Nanobody design against a DUF1659 protein

A site built from beta strands poses a mixed chemical problem: backbone groups need hydrogen-bond partners, and nonpolar side chains need covering without stranding the charges beside them. The target here was a DUF1659 domain-containing protein from Bacillaceae, and the binder was a nanobody. All structures and all gains or losses in binding were computed, and none was checked by experiment.

Target sequence: MAQTILIDRQLRLVYDLGLNKEGKQVFKSKTYSNVKPAADSDQLMAAALILSGLQQYPLFAAERLDVNEIQN

Starting nanobody: QVQLVESGGGLVQPGGSLRLSCAASGFTVNNYMMAWFRQAPGKEREGVSWLFDGSDSTTYVDSVKDRFTISRHNANNTVYLQMNMLKPEDTAIYYCAALRRLPDEITDDSFEYWGQGTQVTVSS

In silico complex, binder last:
């Protein structure tokens, strides 16, 4: 019977950089790996806000990415 | 095969409303960053509205804020652009676009899939 095994949990933050010099909208994405499997949504959002505080741009979105392996 | 098909364009008077539809096939819109772009005659294509995958976070170019709303309807795999209080300056061909894998820097050129466009004309 196949099983799904979590091998990494990642936090991806997307920042809204607004318009560049050419007047075009730009976003920037930063991904952090090795997030604890036990972290709940409140803990992840708290981490996102702390990490976003190190940036001068507003946080547009935060996403949890799970990397899983399918094993027999 | 990935395909995006826009519809709902047309001729409308200033102050009017239109709803554009972007029907997707070959993928699930919830898994992609979705956006609307427009290109007016003689101008470069510009971003109008962006919808982040999964989280429903949205943003808009300043010229359409509070008038346009982007939304996703997962049951029919469609993204919409509700356009209210239309102005002659909104006249353009409107394109739906999708991006699966977010690069470190996301620009107009990052979008992988594009529809054929639908014409919106706002004229008195």
């Amino acid at each position: 019977m196949a099983q799904t095994i979590l091998i990494d949990r990642q936090l991806r933050l997307v920042y809204d950089l607004g318009l560049n010099k050419e007047g075009k909208q730009v976003f920037k994405s930063k991904t952090y790996s090795n997030v604890k499997p036990a972290a709940d949504s409140d803990q992840l959002m708290a981490a996102a806000l702390i990490l976003s505080g190190l940036q001068q741009y507003p946080l547009f979105a935060a996403e949890r990415l799970d990397v899983n392996e399918i094993q027999n | 095969q990935v395909q995006l098909v826009e519809s709902g364009g047309g001729l409308v008077q200033p102050g009017g409303s239109l709803r554009l539809s972007c029907a997707a096939s070959g993928f699930t819109v919830n898994n992609y960053m979705m956006a609307w772009f427009r290109q007016a005659p003689g101008k470069e294509r510009e971003g109008v509205s962006w919808l982040f995958d999964g989280s429903d976070s949205t943003t808009y170019v300043d010229s359409v804020k509070d008038r346009f709303t982007i939304s996703r309807h997962n049951a029919n795999n469609t993204v919409y652009l509700q356009m209210n209080m239309l102005k002659p300056e909104d006249t353009a061909i409107y394109y739906c676009a999708a991006l699966r894998r977010l690069p470190d820097e996301i620009t107009d050129d990052s979008f992988e899939y594009w529809g054929q466009g639908t014409q919106v004309t706002v004229s008195s």

Residues are numbered sequentially along each chain, not by an antibody scheme, and mutations always refer to the binder. At the start, the binder's CDR2 loop region covered target Val14, Phe27, Phe60, Ala61 and Glu63, while CDR3 ran alongside the target strand from Lys24 to Ser29. Each round was built on, and compared with, the best design so far.

Round 1. The first mutations were S57P/T59S/P103K/I106L. Ser57 had hydrogen-bonded to the backbone of target Phe60, Thr59 had packed on target Phe27 and Phe60, Pro103 had grazed target Ser29, and Ile106 had met target Phe27 through both packing and backbone pairing. The result was a large predicted loss. No reliable pose emerged, but proline cannot donate serine's hydrogen bond, and the other changes may have loosened the packing around the target's aromatic rings.

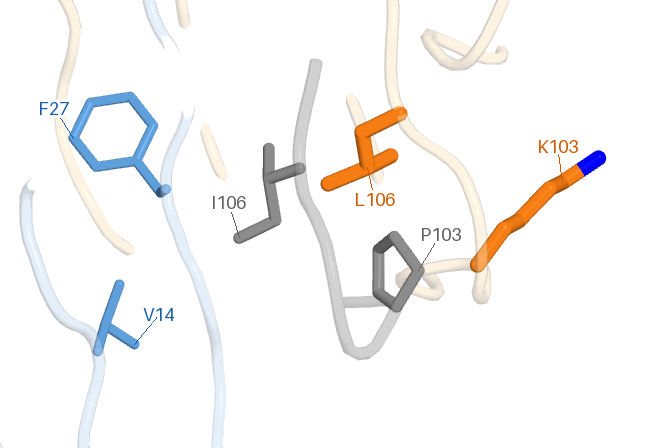
I106L and P103K laid onto the earlier pose near target Val14 and Phe27, with old side chains gray, new ones orange and target residues blue. In every panel, a dashed line is a polar contact in that particular model; the discussion ignores those that don't recur across predictions.

Round 2. F52Y/S55T altered Phe52, which had packed on target Val14, Phe60, Ala61 and Glu63, and Ser55, which had brushed target Ala61. Predicted binding was improved, and this became the best design so far. Tyr52 kept the packing and added a hydrogen bond to target Glu63, while Thr55 made only glancing contacts. A hydroxyl reaching a carboxylate plausibly helped, as may the easing of a like-charge contact between binder Asp53 and that same glutamate.

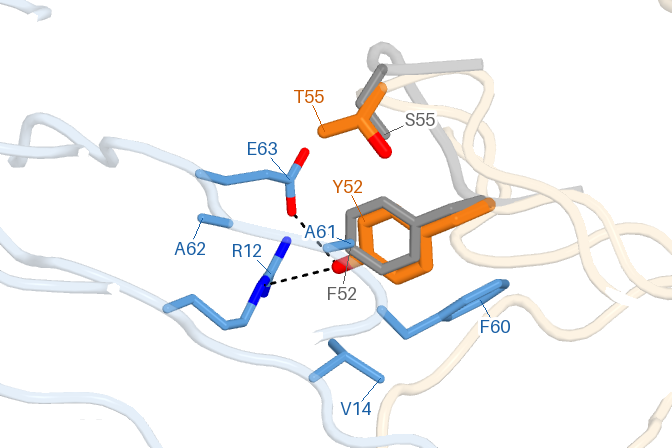
F52Y and S55T with target Arg12, Val14 and Phe60 to Glu63.

Round 3. Next came W50D/Y52F/T59Y/T107Y. Trp50 had rested on target Gln25 and Phe27, Tyr52 had bonded to target Glu63, Thr59 had touched both target phenylalanines, and Thr107 had lain against target Val26. The variant came out far behind in the prediction. Its placement was uncertain, though a small, charged aspartate was probably poor cover for target Phe27, and the new tyrosines may have been too bulky.

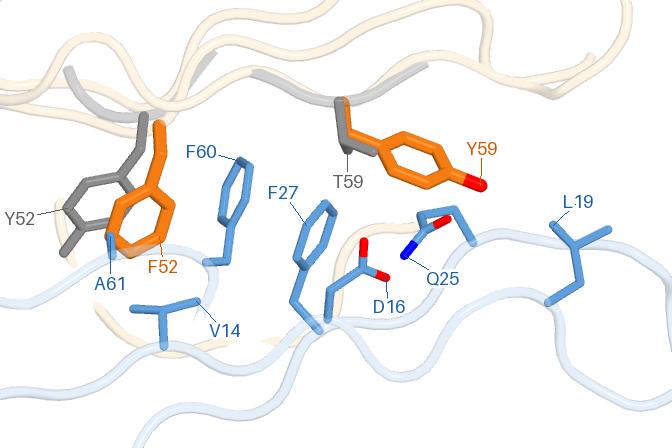
Y52F and T59Y laid onto the earlier pose near target Val14, Asp16, Phe27 and Phe60.

Round 4. Y52F/D108Q changed Tyr52, the hydrogen-bond partner of target Glu63, and Asp108, which had formed a salt bridge with target Lys24. Predicted binding was reduced. Phe52 still packed but lacked the hydrogen bond, Gln108 found no steady partner, and binder Asp53 again approached target Glu63. Less favorable electrostatics at both ends of the site could explain the loss.

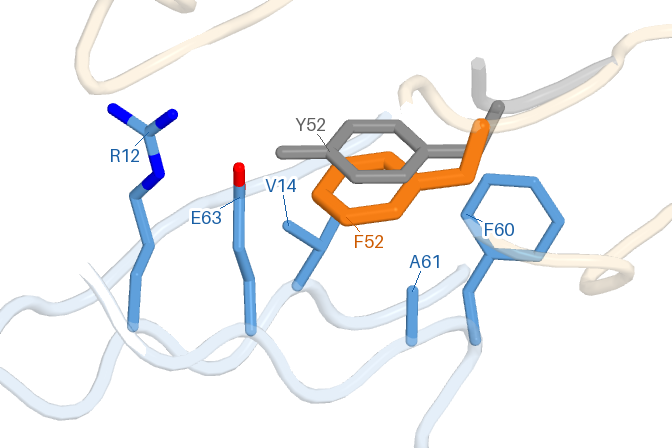
Y52F with target Arg12, Val14, Phe60, Ala61 and Glu63.

Round 5. In M33N/S57R/E105Y/S110D, Met33 had packed on target Phe27 and Phe60, Ser57 had bonded to the latter's backbone, Glu105 had leaned on target Val26, and Ser110 had lacked a steady contact. A large predicted loss followed. Without a trustworthy pose the cause remained open, but short, polar asparagine and long, charged arginine both seemed ill suited to the aromatic patch.

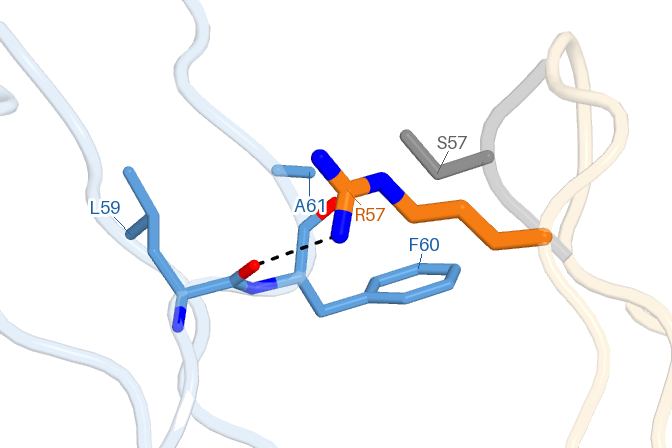
S57R near target Leu59, Phe60 and Ala61.

Round 6. G54R/T55I replaced two residues that had only skimmed the target, Gly54 at Glu63 and Thr55 from Ala61 to Glu63. Predicted binding was essentially unchanged, and the mutations were not kept. Arg54 formed a salt bridge with target Glu63, and Ile55 packed on target Ala61. The arginine also lay near target Arg12, so repulsion may have offset the new attraction.

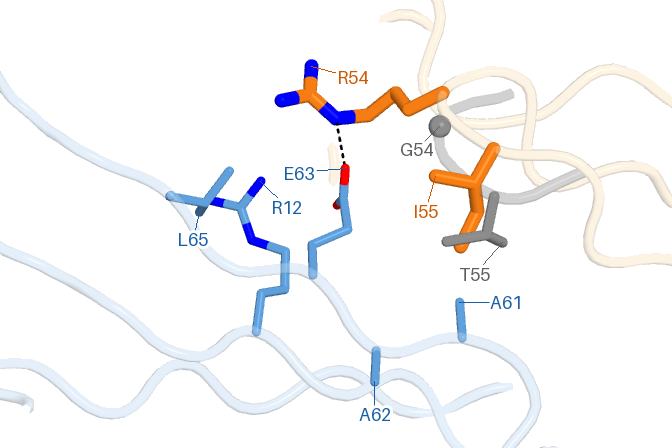
G54R and T55I with target Arg12, Ala61, Glu63 and Leu65.

Round 7. Y52M/D53R/T55V involved Tyr52, with its packing and its bond to target Glu63, Asp53, by then without a steady contact, and the lightly touching Thr55. This variant came out ahead in the prediction and was carried forward. Met52 packed on target Phe60, Ala61 and Glu63 but missed Val14, and Val55 merely grazed target Ala61. Arg53 made a salt bridge with target Glu63, and binder Thr59 gained a hydrogen bond to target Asp16. Reversing the charge near the glutamate likely helped, even with target Arg12 close by, although no mutation was tested alone.

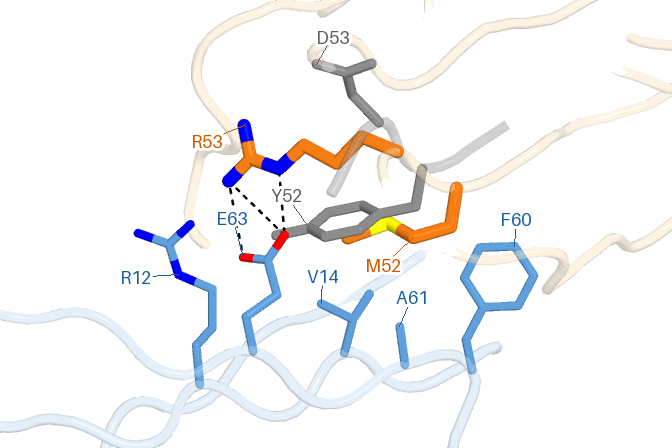
Y52M and D53R with target Arg12, Val14, Phe60, Ala61 and Glu63.

Round 8. W50Y/M52Y/P103L/D104T spanned two loops. Trp50 had packed on target Gln25 and Phe27, Met52 on target Phe60, Ala61 and Glu63, and the backbones of Pro103 and Asp104 had bonded to target Ser29. There was a predicted gain, making this the best design so far. Tyr50 and Thr104 preserved the earlier contacts. Tyr52 reached target Val14 again and hydrogen-bonded to both Arg12 and Glu63. The Leu103 backbone added a bond to target Arg12, and binder Asp108 paired with the backbone of target Gln25. The richer hydrogen bonding probably contributed, but the credit could not be divided.

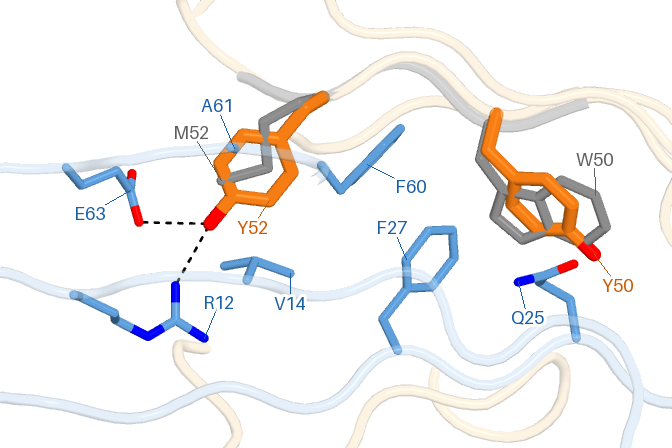
M52Y and W50Y with target Arg12, Val14, Gln25, Phe27, Phe60 and Glu63.

Round 9. L102Y/L103I/E105D lay entirely in CDR3. Leu102 had brushed target Arg12 and Leu65, the Leu103 backbone had bonded to target Arg12 and Ser29, and Glu105 had packed on target Val26 and Lys28. Predicted binding was greatly reduced. The complex could not be modelled with confidence; added bulk, branching near the backbone or a shorter acid may have disturbed the loop's fit along the strand.

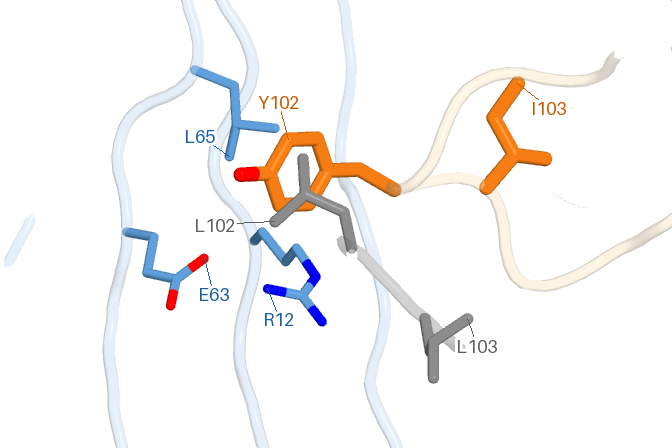
L102Y and L103I near target Arg12, Glu63 and Leu65.

Round 10. Y52H/E105G replaced the tyrosine linking target Arg12 and Glu63 and the glutamate lying on target Val26 and Lys28. The pair fell far behind in the prediction. No dependable pose was found. Histidine offers less nonpolar surface than tyrosine, and glycine removes side-chain packing while loosening the backbone, so either could have been responsible.

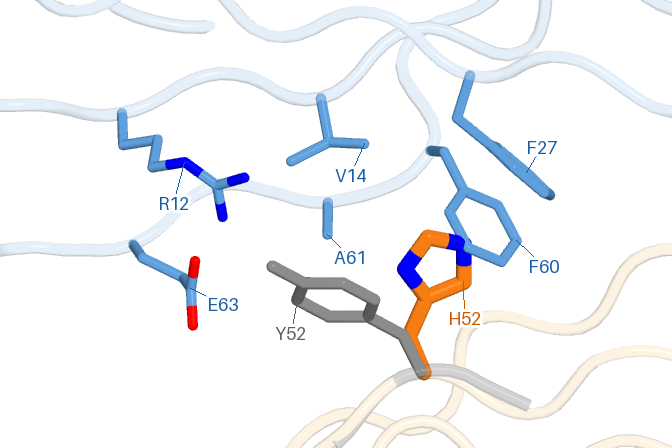
Y52H laid onto the earlier pose near target Arg12, Val14, Phe60 and Glu63.

Round 11. Y50W/Y52F exchanged the ring on target Gln25 and Phe27 and the ring bonded to target Arg12 and Glu63. Predicted binding stayed about level, so the best design so far remained. Both new rings kept the packing, although the hydrogen bonds at 52 vanished and binder Asp108 lost its backbone pairing with target Gln25. Apparently the hydroxyl was dispensable here, unless the larger tryptophan compensated.

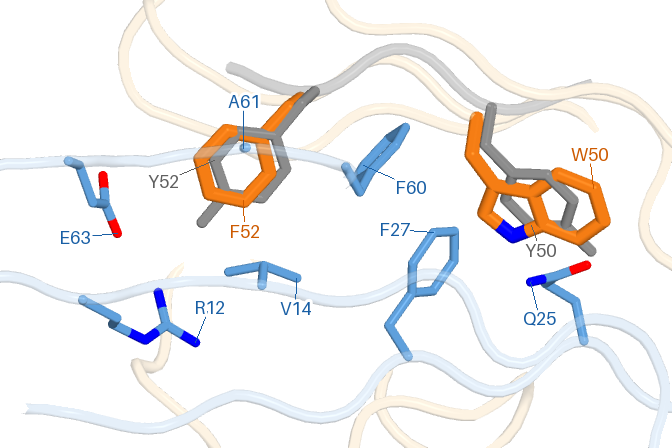
Y50W and Y52F with target Arg12, Gln25, Phe27, Phe60 and Glu63.

Round 12. Y52F/R101N/E105I altered the same Tyr52, along with Arg101, which had no steady contact, and Glu105, which had packed on target Val26 and Lys28. The outcome was a predicted loss. Phe52 retained its packing, Asn101 found no partner, and Ile105 only skimmed the strand. Binder Leu103 lost its backbone bonds to target Arg12 and Ser29, suggesting a less well seated CDR3.

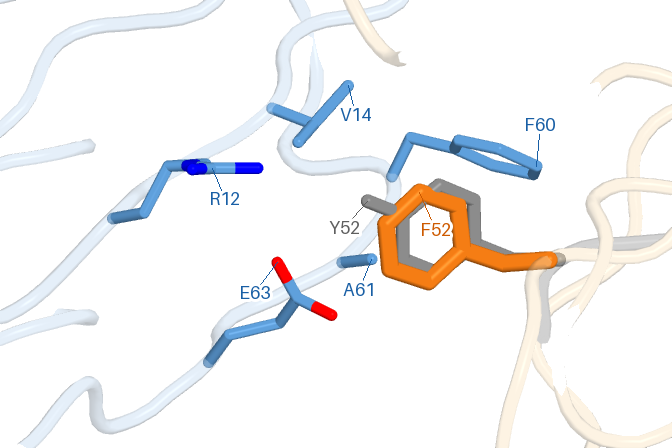
Y52F with target Arg12, Val14, Phe60, Ala61 and Glu63.

Round 13. R53H/T59P/D108E changed three polar contacts: Arg53 with target Glu63, Thr59 with target Asp16, and Asp108 with the backbone of target Gln25. Predicted binding dropped steeply. No credible pose was available to show why, but histidine is mostly uncharged, proline lacks a hydroxyl and distorts strands, and glutamate may have overreached.

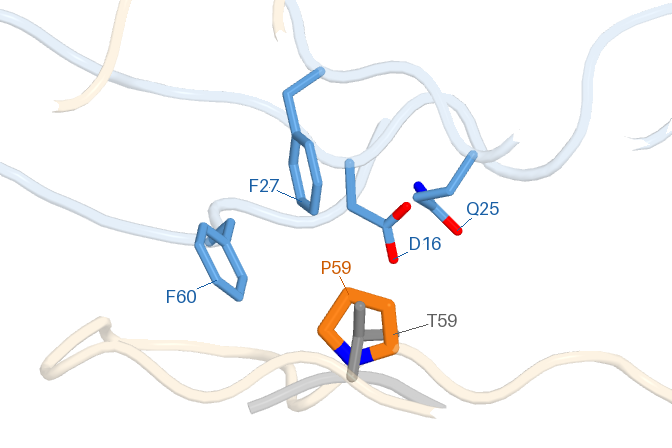
T59P near target Asp16, Gln25, Phe27 and Phe60.

Round 14. In Y52F/R100K/L103P/T104D, Tyr52 and Leu103 had both bonded to target Arg12, Leu103 and Thr104 had bonded to target Ser29, and Arg100 had lacked a steady partner. The variant came out behind in the prediction. Phe52 still packed, Lys100 made no lasting contact, and the bonds to target Ser29 survived. Both bonds to target Arg12 and the backbone pairing with Gln25 were lost, which salt bridges regained at target Lys24 apparently did not make up for.

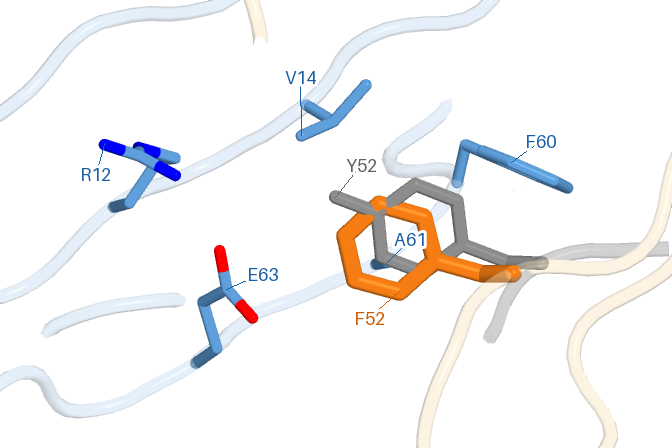
Y52F beside target Arg12, Val14, Phe60, Ala61 and Glu63.

Round 15. Y50W/Y52F/L103D/E105I repeated the ring exchanges of round 11 and also replaced Leu103, bonded to target Arg12 and Ser29, and Glu105, packed on target Val26 and Lys28. Predicted binding was reduced. The rings packed as before, but Asp103 bonded only to target Ser29, and Ile105 packed only on target Lys28. Since the ring exchanges alone had been neutral, the CDR3 pair was the likely cause.

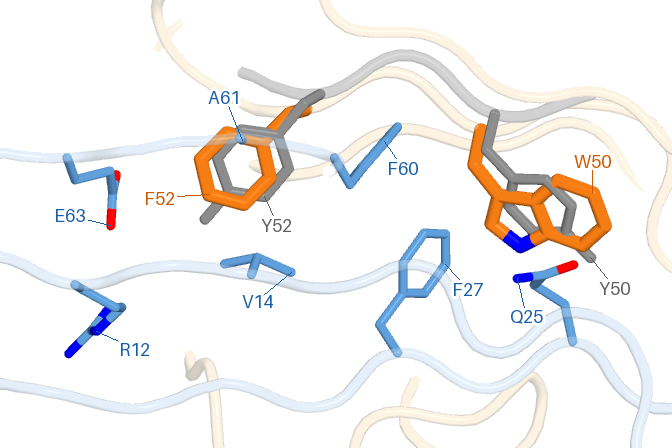
Y50W and Y52F with target Arg12, Val14, Gln25, Phe27 and Glu63.

Round 16. Y50D/T59F/L103E replaced Tyr50 and Thr59, which had both covered target Phe27, and Leu103, whose backbone had engaged target Arg12 and Ser29. A large predicted loss resulted. The binding arrangement was unresolved, but as in round 3, an acid at 50 and a bulky ring at 59 probably fitted the aromatic patch badly.

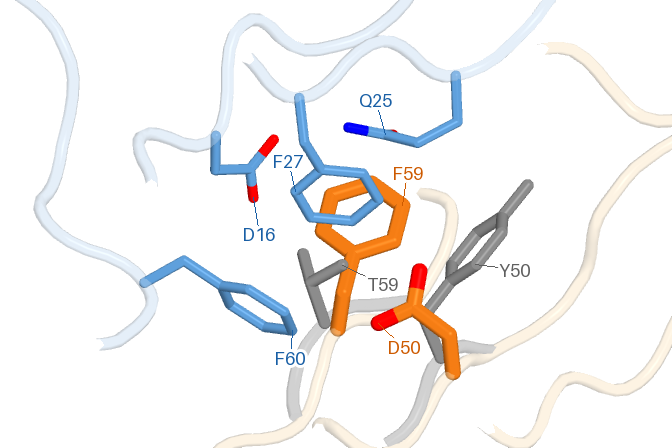
T59F and Y50D laid onto the earlier pose near target Asp16, Gln25, Phe27 and Phe60.

Round 17. T58M/T59D changed Thr58, which had grazed target Phe60, and Thr59, which had bonded to target Asp16 and packed on Phe27 and Phe60. This variant came out far behind in the prediction. Although no convincing pose was obtained, Asp59 would be expected to repel target Asp16 and cover the rings poorly.

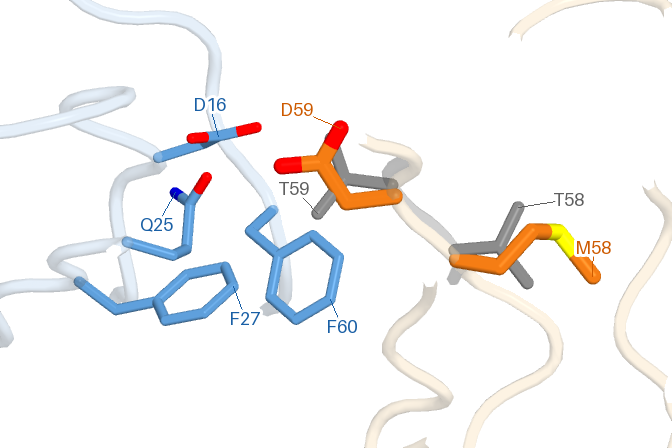
T58M and T59D laid onto the earlier pose near target Asp16, Phe27 and Phe60.

The best design overall came from round 8 and differed from the start by W50Y/F52Y/D53R/S55V/P103L/D104T. It showed a large predicted gain over the starting nanobody, with a moderately confident modelled interface.

Final nanobody: QVQLVESGGGLVQPGGSLRLSCAASGFTVNNYMMAWFRQAPGKEREGVSYLYRGVDSTTYVDSVKDRFTISRHNANNTVYLQMNMLKPEDTAIYYCAALRRLLTEITDDSFEYWGQGTQVTVSS

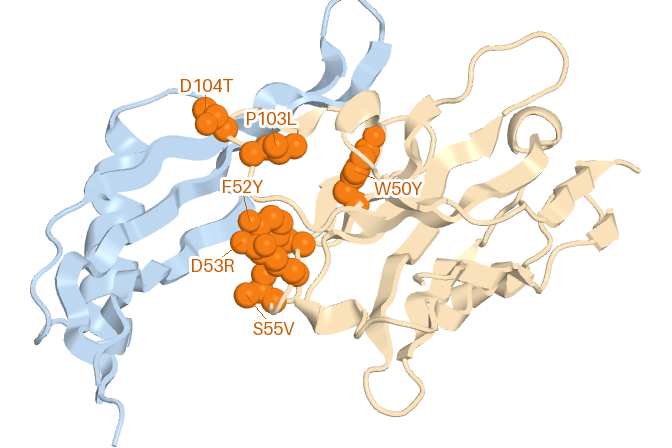
The final complex, with the target pale blue, the binder pale orange and side chains that differ from the start as orange spheres.

For this target, the predictions favored nonpolar cover for its Val14, Phe27 and Phe60: binder Met33, tyrosine or tryptophan at 50, and tyrosine at 52, where phenylalanine or methionine served in some combinations. They favored binder Arg53 opposite target Glu63, and the small hydroxyl residues Ser57 and Thr59 facing the target's Phe60 backbone and Asp16. In CDR3 they favored backbone hydrogen bonds from 103, 104, 106 and 108 to target Arg12, Ser29, Phe27 and Gln25, with Leu103 and Glu105 retained and an acid near target Lys24. They argued against aspartate at binder position 50 and against replacing Ser57, Thr59 or Glu105, although those changes were only ever tested alongside others.